Designing a minibinder against an acyl carrier protein

The target, an acyl carrier protein from Oxalobacteraceae (possibly one domain of it): MQLANIKERIATCLEKNLDTDRQKLLSDTPFTDLDYDSLTMAEIIFMLEDEFNVKFDNVSSNDYPTNLTDLAKQIQQLLPSGAEVSTASTVPVGTMLQPGAQQC

The starting minibinder, 84 residues long: PSILERNLRSPRVQRLHRYMARRLEEDSSEATLRLIENQLDMMIAEDPDIARAVTMLNRSYFEGRSPKVVALMDKVMRKVEAAQ

The site centered on a helical stretch of the target from Ser38 to Asp50, where greasy side chains such as Leu39, Phe46 and Met47 sat among acidic ones. Asp37 and a loop from Lys55 to Tyr64 bordered it. All the structures here were computed, so every effect on binding should be read as a prediction.

1. The first design put asparagine in place of Arg23, in the binder's second helix. The starting binder had no reliable placement on the target, so the arginine had no known partners. The swap was predicted to weaken binding. It removed a positive charge that might have suited this acidic site, but the pose remained too uncertain to tell.

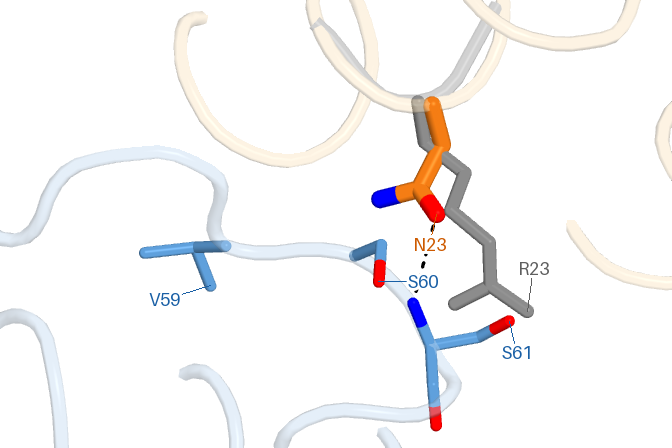
The Arg23 to asparagine swap near target Val59, Ser60 and Ser61, with the old side chain gray, the new one orange and target residues blue. Throughout, dashed lines are the polar contacts of just the one model drawn; the text follows the consensus of the predictions, so the two can differ.

2. Two swaps in the same helix came together: tryptophan in place of Tyr19 and tyrosine in place of Arg23, neither with established contacts. Predicted affinity fell. The larger ring and the added aromatic left the binder unsettled, and their effects could not be separated.

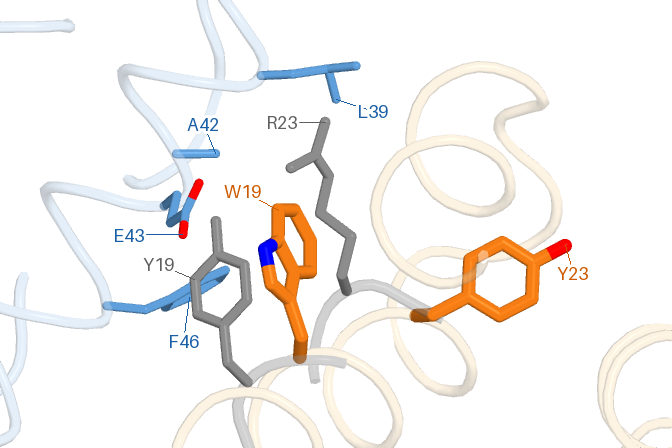
Tryptophan at 19 and tyrosine at 23, with target Leu39, Ala42, Glu43 and Phe46.

3. Glutamate went in place of Leu16, another second-helix residue with no assignable partners. The calculation disfavored it. No dependable pose emerged, though trading a greasy side chain for an acid was plausibly a poor match for an already acidic surface.

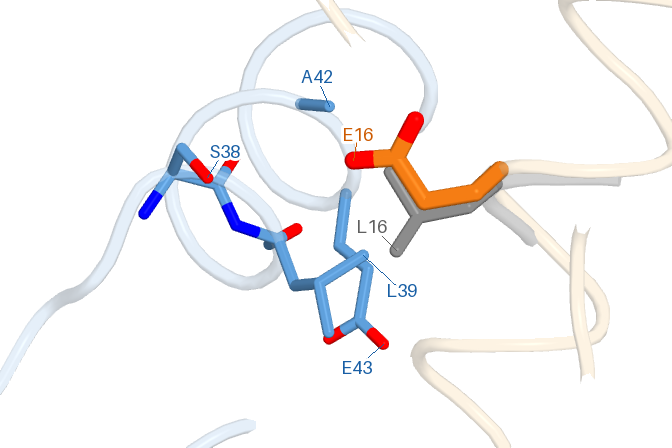
Glutamate in place of Leu16, with target Ser38, Leu39, Ala42 and Glu43.

4. This design had asparagine in place of both Arg12 and Arg23, whose contacts in the second helix were unknown. Predicted affinity was lower than for the start. The binder again lacked a clear placement, and losing two positive charges may have lessened its attraction to the target.

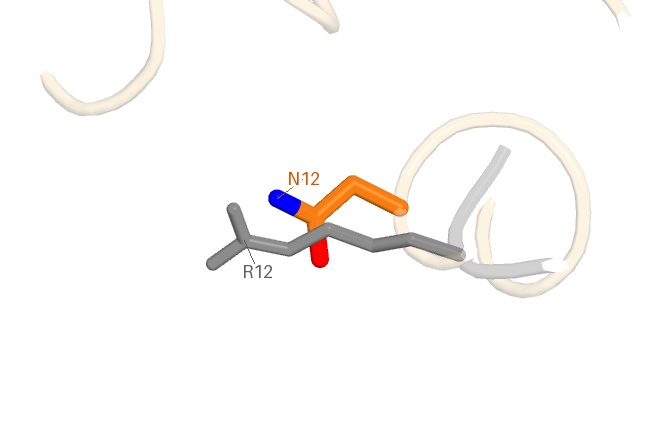
Asparagine in place of Arg12, with no target residue close enough to draw.

5. Methionine in place of Arg15 was paired with glutamate in place of Leu16, again without known contacts to go on. The pair was expected to reduce affinity, and the pose stayed uncertain. Glutamate had already fared poorly alone, so this said little about methionine.

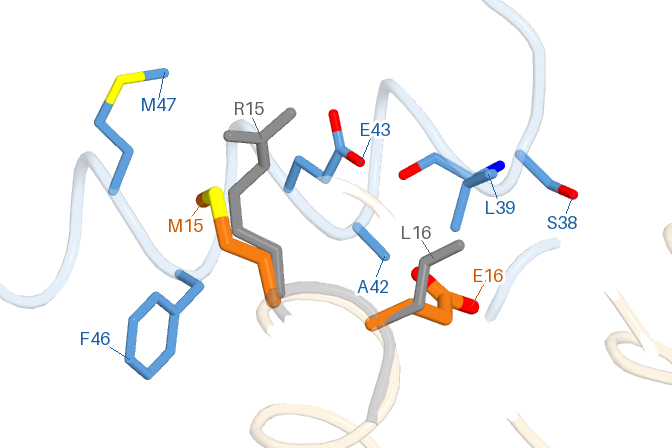
Methionine at 15 and glutamate at 16, with target residues including Leu39, Glu43, Phe46 and Met47.

6. In the third helix, valine went in place of Ile36, which likewise had no defined partners. Predicted affinity rose sharply, making this the best design so far. The binder now took a definite pose, yet Val36 made no consistent contact with the target. Trimming one carbon may have altered how the binder's own helices packed, but the contacts did not explain the gain.

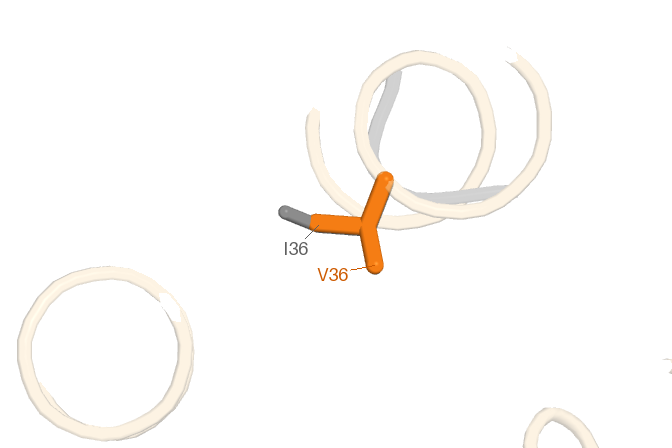
Valine in place of Ile36, with no target residue within drawing range.

7. With Val36 carried forward, the next design put glycine in place of Gln39 and glutamine in place of Glu46, both in the third helix. Gln39 had rested against target Ala42 and Phe46. Glu46 had hydrogen-bonded to target Ser38, including its backbone, while lying near the like-charged Asp37. The swaps were predicted to weaken binding greatly, and the defined pose was lost. Glycine removes packing and tends to loosen helices, while glutamine accepts hydrogen bonds less strongly than glutamate, so either could have been responsible.

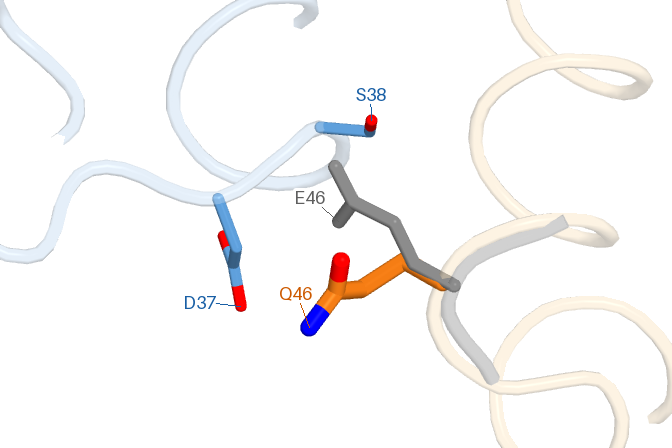
Glutamine in place of binder Glu46, beside target Asp37 and Ser38.

8. Isoleucine went in place of Met43, a third-helix residue that lay against target Ser38 and Leu39. Predicted affinity fell. Isoleucine kept both partners, and the binder gained a salt bridge from Asp27 to target Lys55, plus hydrogen bonds from Gln39 to target Tyr64 and from the Met42 backbone to target Ser38. These additions left the decline unexplained.

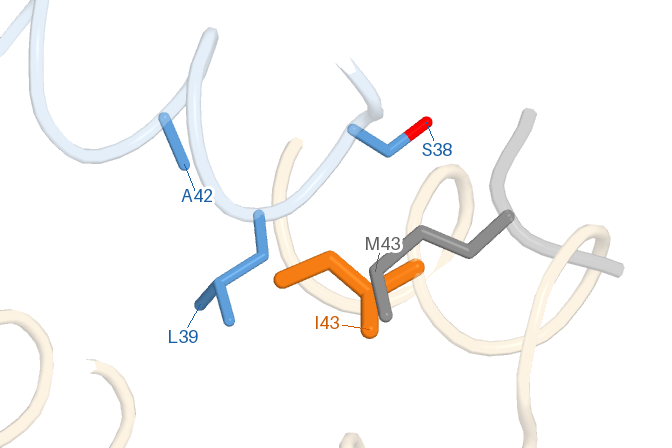
Isoleucine in place of binder Met43, with target Ser38, Leu39 and Ala42.

9. Asparagine was tried in place of Ser66, a binder loop residue with no lasting hold on the target. The calculation strongly disfavored it. Asn66 made no regular contact either, but binder Leu16 lost its packing with target Ala42 and Phe46, and Arg23 lost Phe46 too. Binder Arg22 and Glu46 picked up target Asp50 and Leu39, respectively. The loop change seemed to have shifted the interface from a distance, at the expense of packing around the target's phenylalanine.

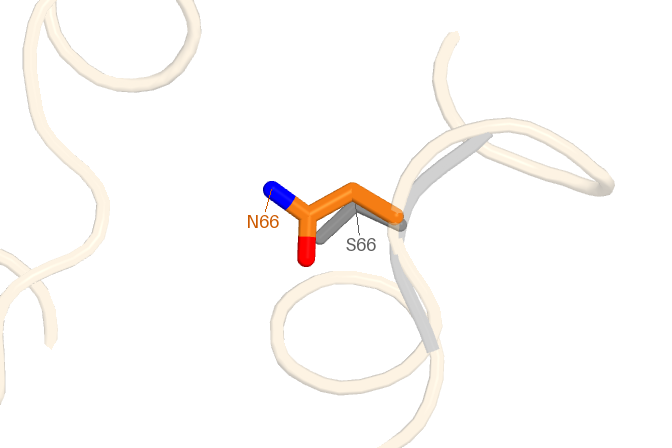
Asparagine in place of Ser66, with no target residue near enough to show.

10. Methionine in place of Thr32 came with serine in place of Met42, both in the third helix. Thr32 had only grazed target Asp57, while Met42 had leaned on target Tyr64. Predicted affinity was far lower, and the binder no longer docked reliably. Serine was probably too small and polar to cover the tyrosine ring, though the extra bulk at 32 could also have mattered.

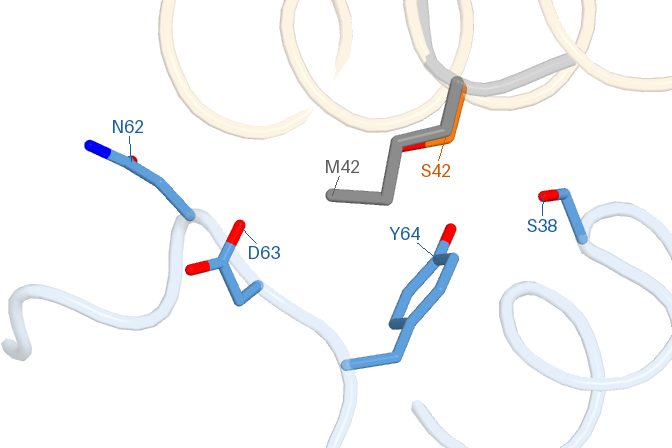
Serine in place of binder Met42, with target Ser38, Asn62, Asp63 and Tyr64.

11. Glutamine went in place of Met20, which reached from the second helix to target Phe46. This single swap was expected to reduce affinity severely, and it left no trustworthy pose. The two side chains are similar in length, so the likely problem was a polar amide where the aromatic ring needed a greasy neighbor.

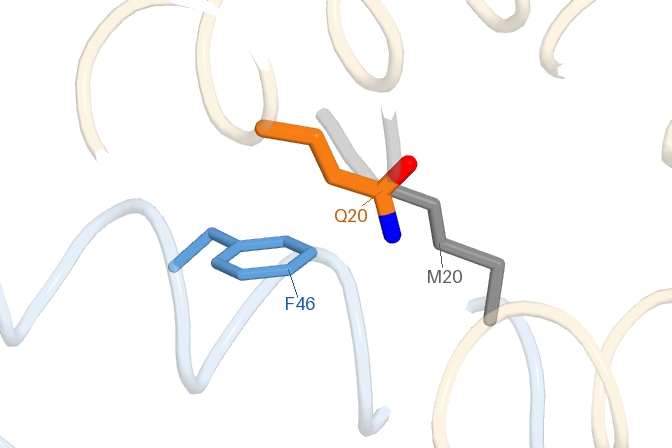
Glutamine in place of Met20, next to target Phe46.

12. Threonine went in place of Leu35, a third-helix residue that also touched target Phe46. Predicted affinity dropped steeply. Thr35 formed a hydrogen bond to target Asp57 instead, and binder Arg23 stopped packing against target Glu49. An exposed hydrogen bond was apparently poor compensation for the lost hydrophobic contact.

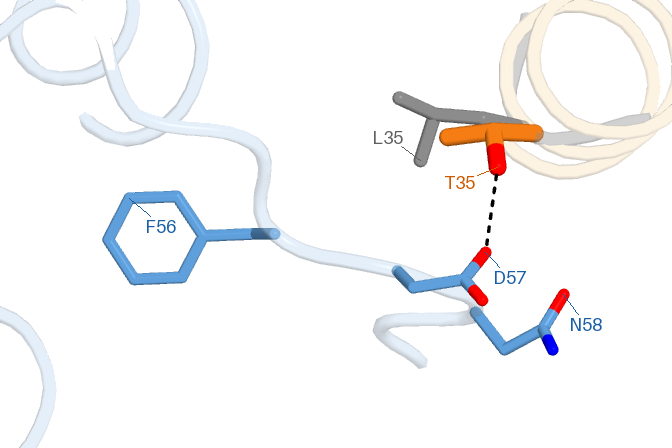
Threonine in place of Leu35, with target Phe56, Asp57 and Asn58.

13. This design put isoleucine in place of Arg23 and histidine in place of Asp27, in the following loop. Arg23 had packed against target Phe46, Glu49 and Lys55, forming salt bridges with Glu49 and Asp57 despite the lysine's nearby positive charge. Asp27 had sat close to the similarly charged target Asp57. The pair was predicted to weaken binding substantially, and the pose became uncertain. Losing the salt bridges may have outweighed any relief of repulsion, but neither swap was tested alone.

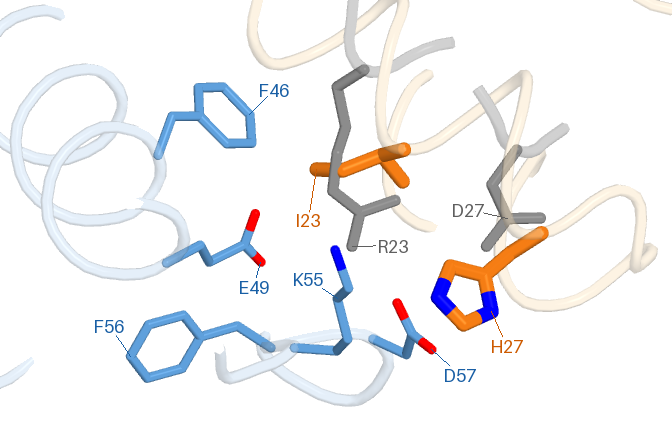
Isoleucine at 23 and histidine at 27, with target Phe46, Glu49, Lys55, Phe56 and Asp57.

14. Histidine went in place of Arg15, which had lain against target Glu43 and formed a salt bridge with it. Predicted affinity was essentially unchanged, and the swap was not kept. The shorter histidine only brushed Glu43, suggesting that this bridge contributed little.

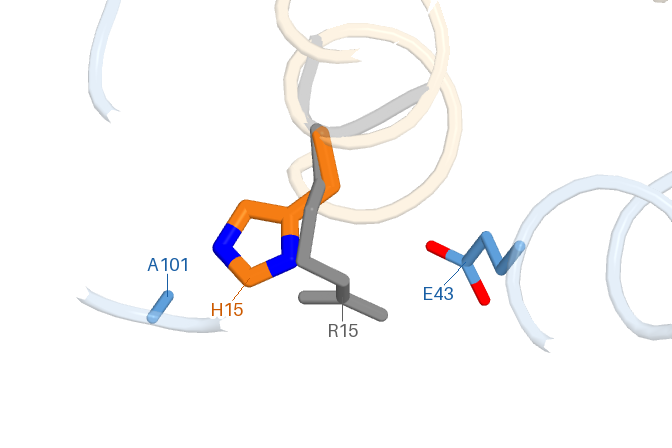
Histidine in place of Arg15, with target Glu43 and Ala101.

15. Proline in place of Leu35 was combined with leucine in place of Met42, altering the binder's contacts with target Phe46 and Tyr64, respectively. Predicted affinity was much lower, and no clear pose survived. Proline tends to break helices and was the likelier cause, although the branched leucine might also have fit poorly.

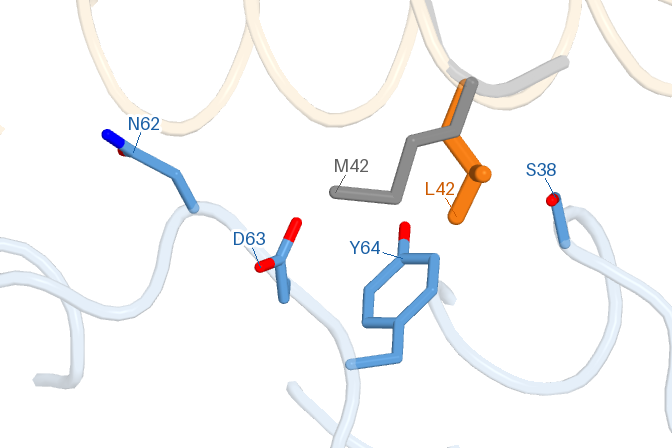
Leucine in place of binder Met42, with target Ser38, Asn62, Asp63 and Tyr64.

16. Phenylalanine went in place of Leu24, a second-helix residue with no persistent target contact, along with isoleucine in place of Met43, which touched target Ser38 and Leu39. Together they were predicted to strengthen binding, and both were kept. Ile43 retained those partners, while Phe24 formed no stable contact with the target. Since isoleucine alone had been disfavored, Phe24 appeared to make the difference, by itself or in concert with Ile43. It may have improved the binder's internal packing, but the contacts gave no explanation.

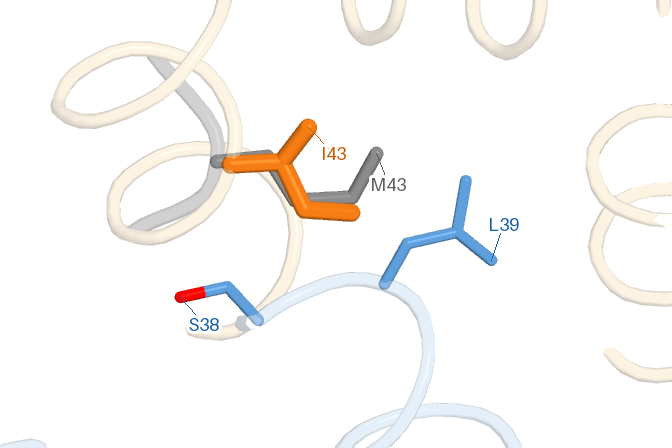
Isoleucine in place of binder Met43, with target Ser38 and Leu39.

That last design was the best overall. It carried Phe24, Val36 and Ile43, with a confidently modeled interface and far higher predicted affinity than the start.

Its sequence: PSILERNLRSPRVQRLHRYMARRFEEDSSEATLRLVENQLDMIIAEDPDIARAVTMLNRSYFEGRSPKVVALMDKVMRKVEAAQ

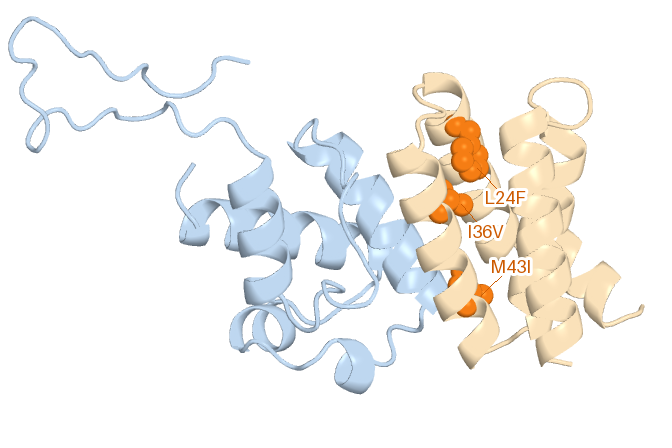
The final complex, with the target pale blue, the binder pale orange and the changed side chains as orange spheres.

The predictions favored a binder that surrounded target Phe46 with nonpolar surface. In the final model, binder Leu16, Tyr19 and Met20 did this, helped by the carbon chains of Arg23 and Gln39. Binder Ile43 and Ile50 covered target Leu39, and Met42 covered Tyr64. Leucine was also preferred to threonine at 35, although it was not among the final contacts.

Around that core, the models favored positive side chains facing the target's acids: Arg12 with Asp37, Arg22 with Asp50, and Arg23 with Glu49 and Asp57. Every design that replaced Arg23 fared worse, whereas Arg15 tolerated histidine. Binder Glu46 supplied hydrogen-bond acceptors for target Ser38.

The calculations argued against polar side chains at binder positions 16, 20 and 35 and, less conclusively, against serine at 42 or glycine and proline in the third helix. Positions outside the interface mattered too: the predictions favored valine at 36, serine over asparagine at 66, and phenylalanine at 24 when paired with Ile43.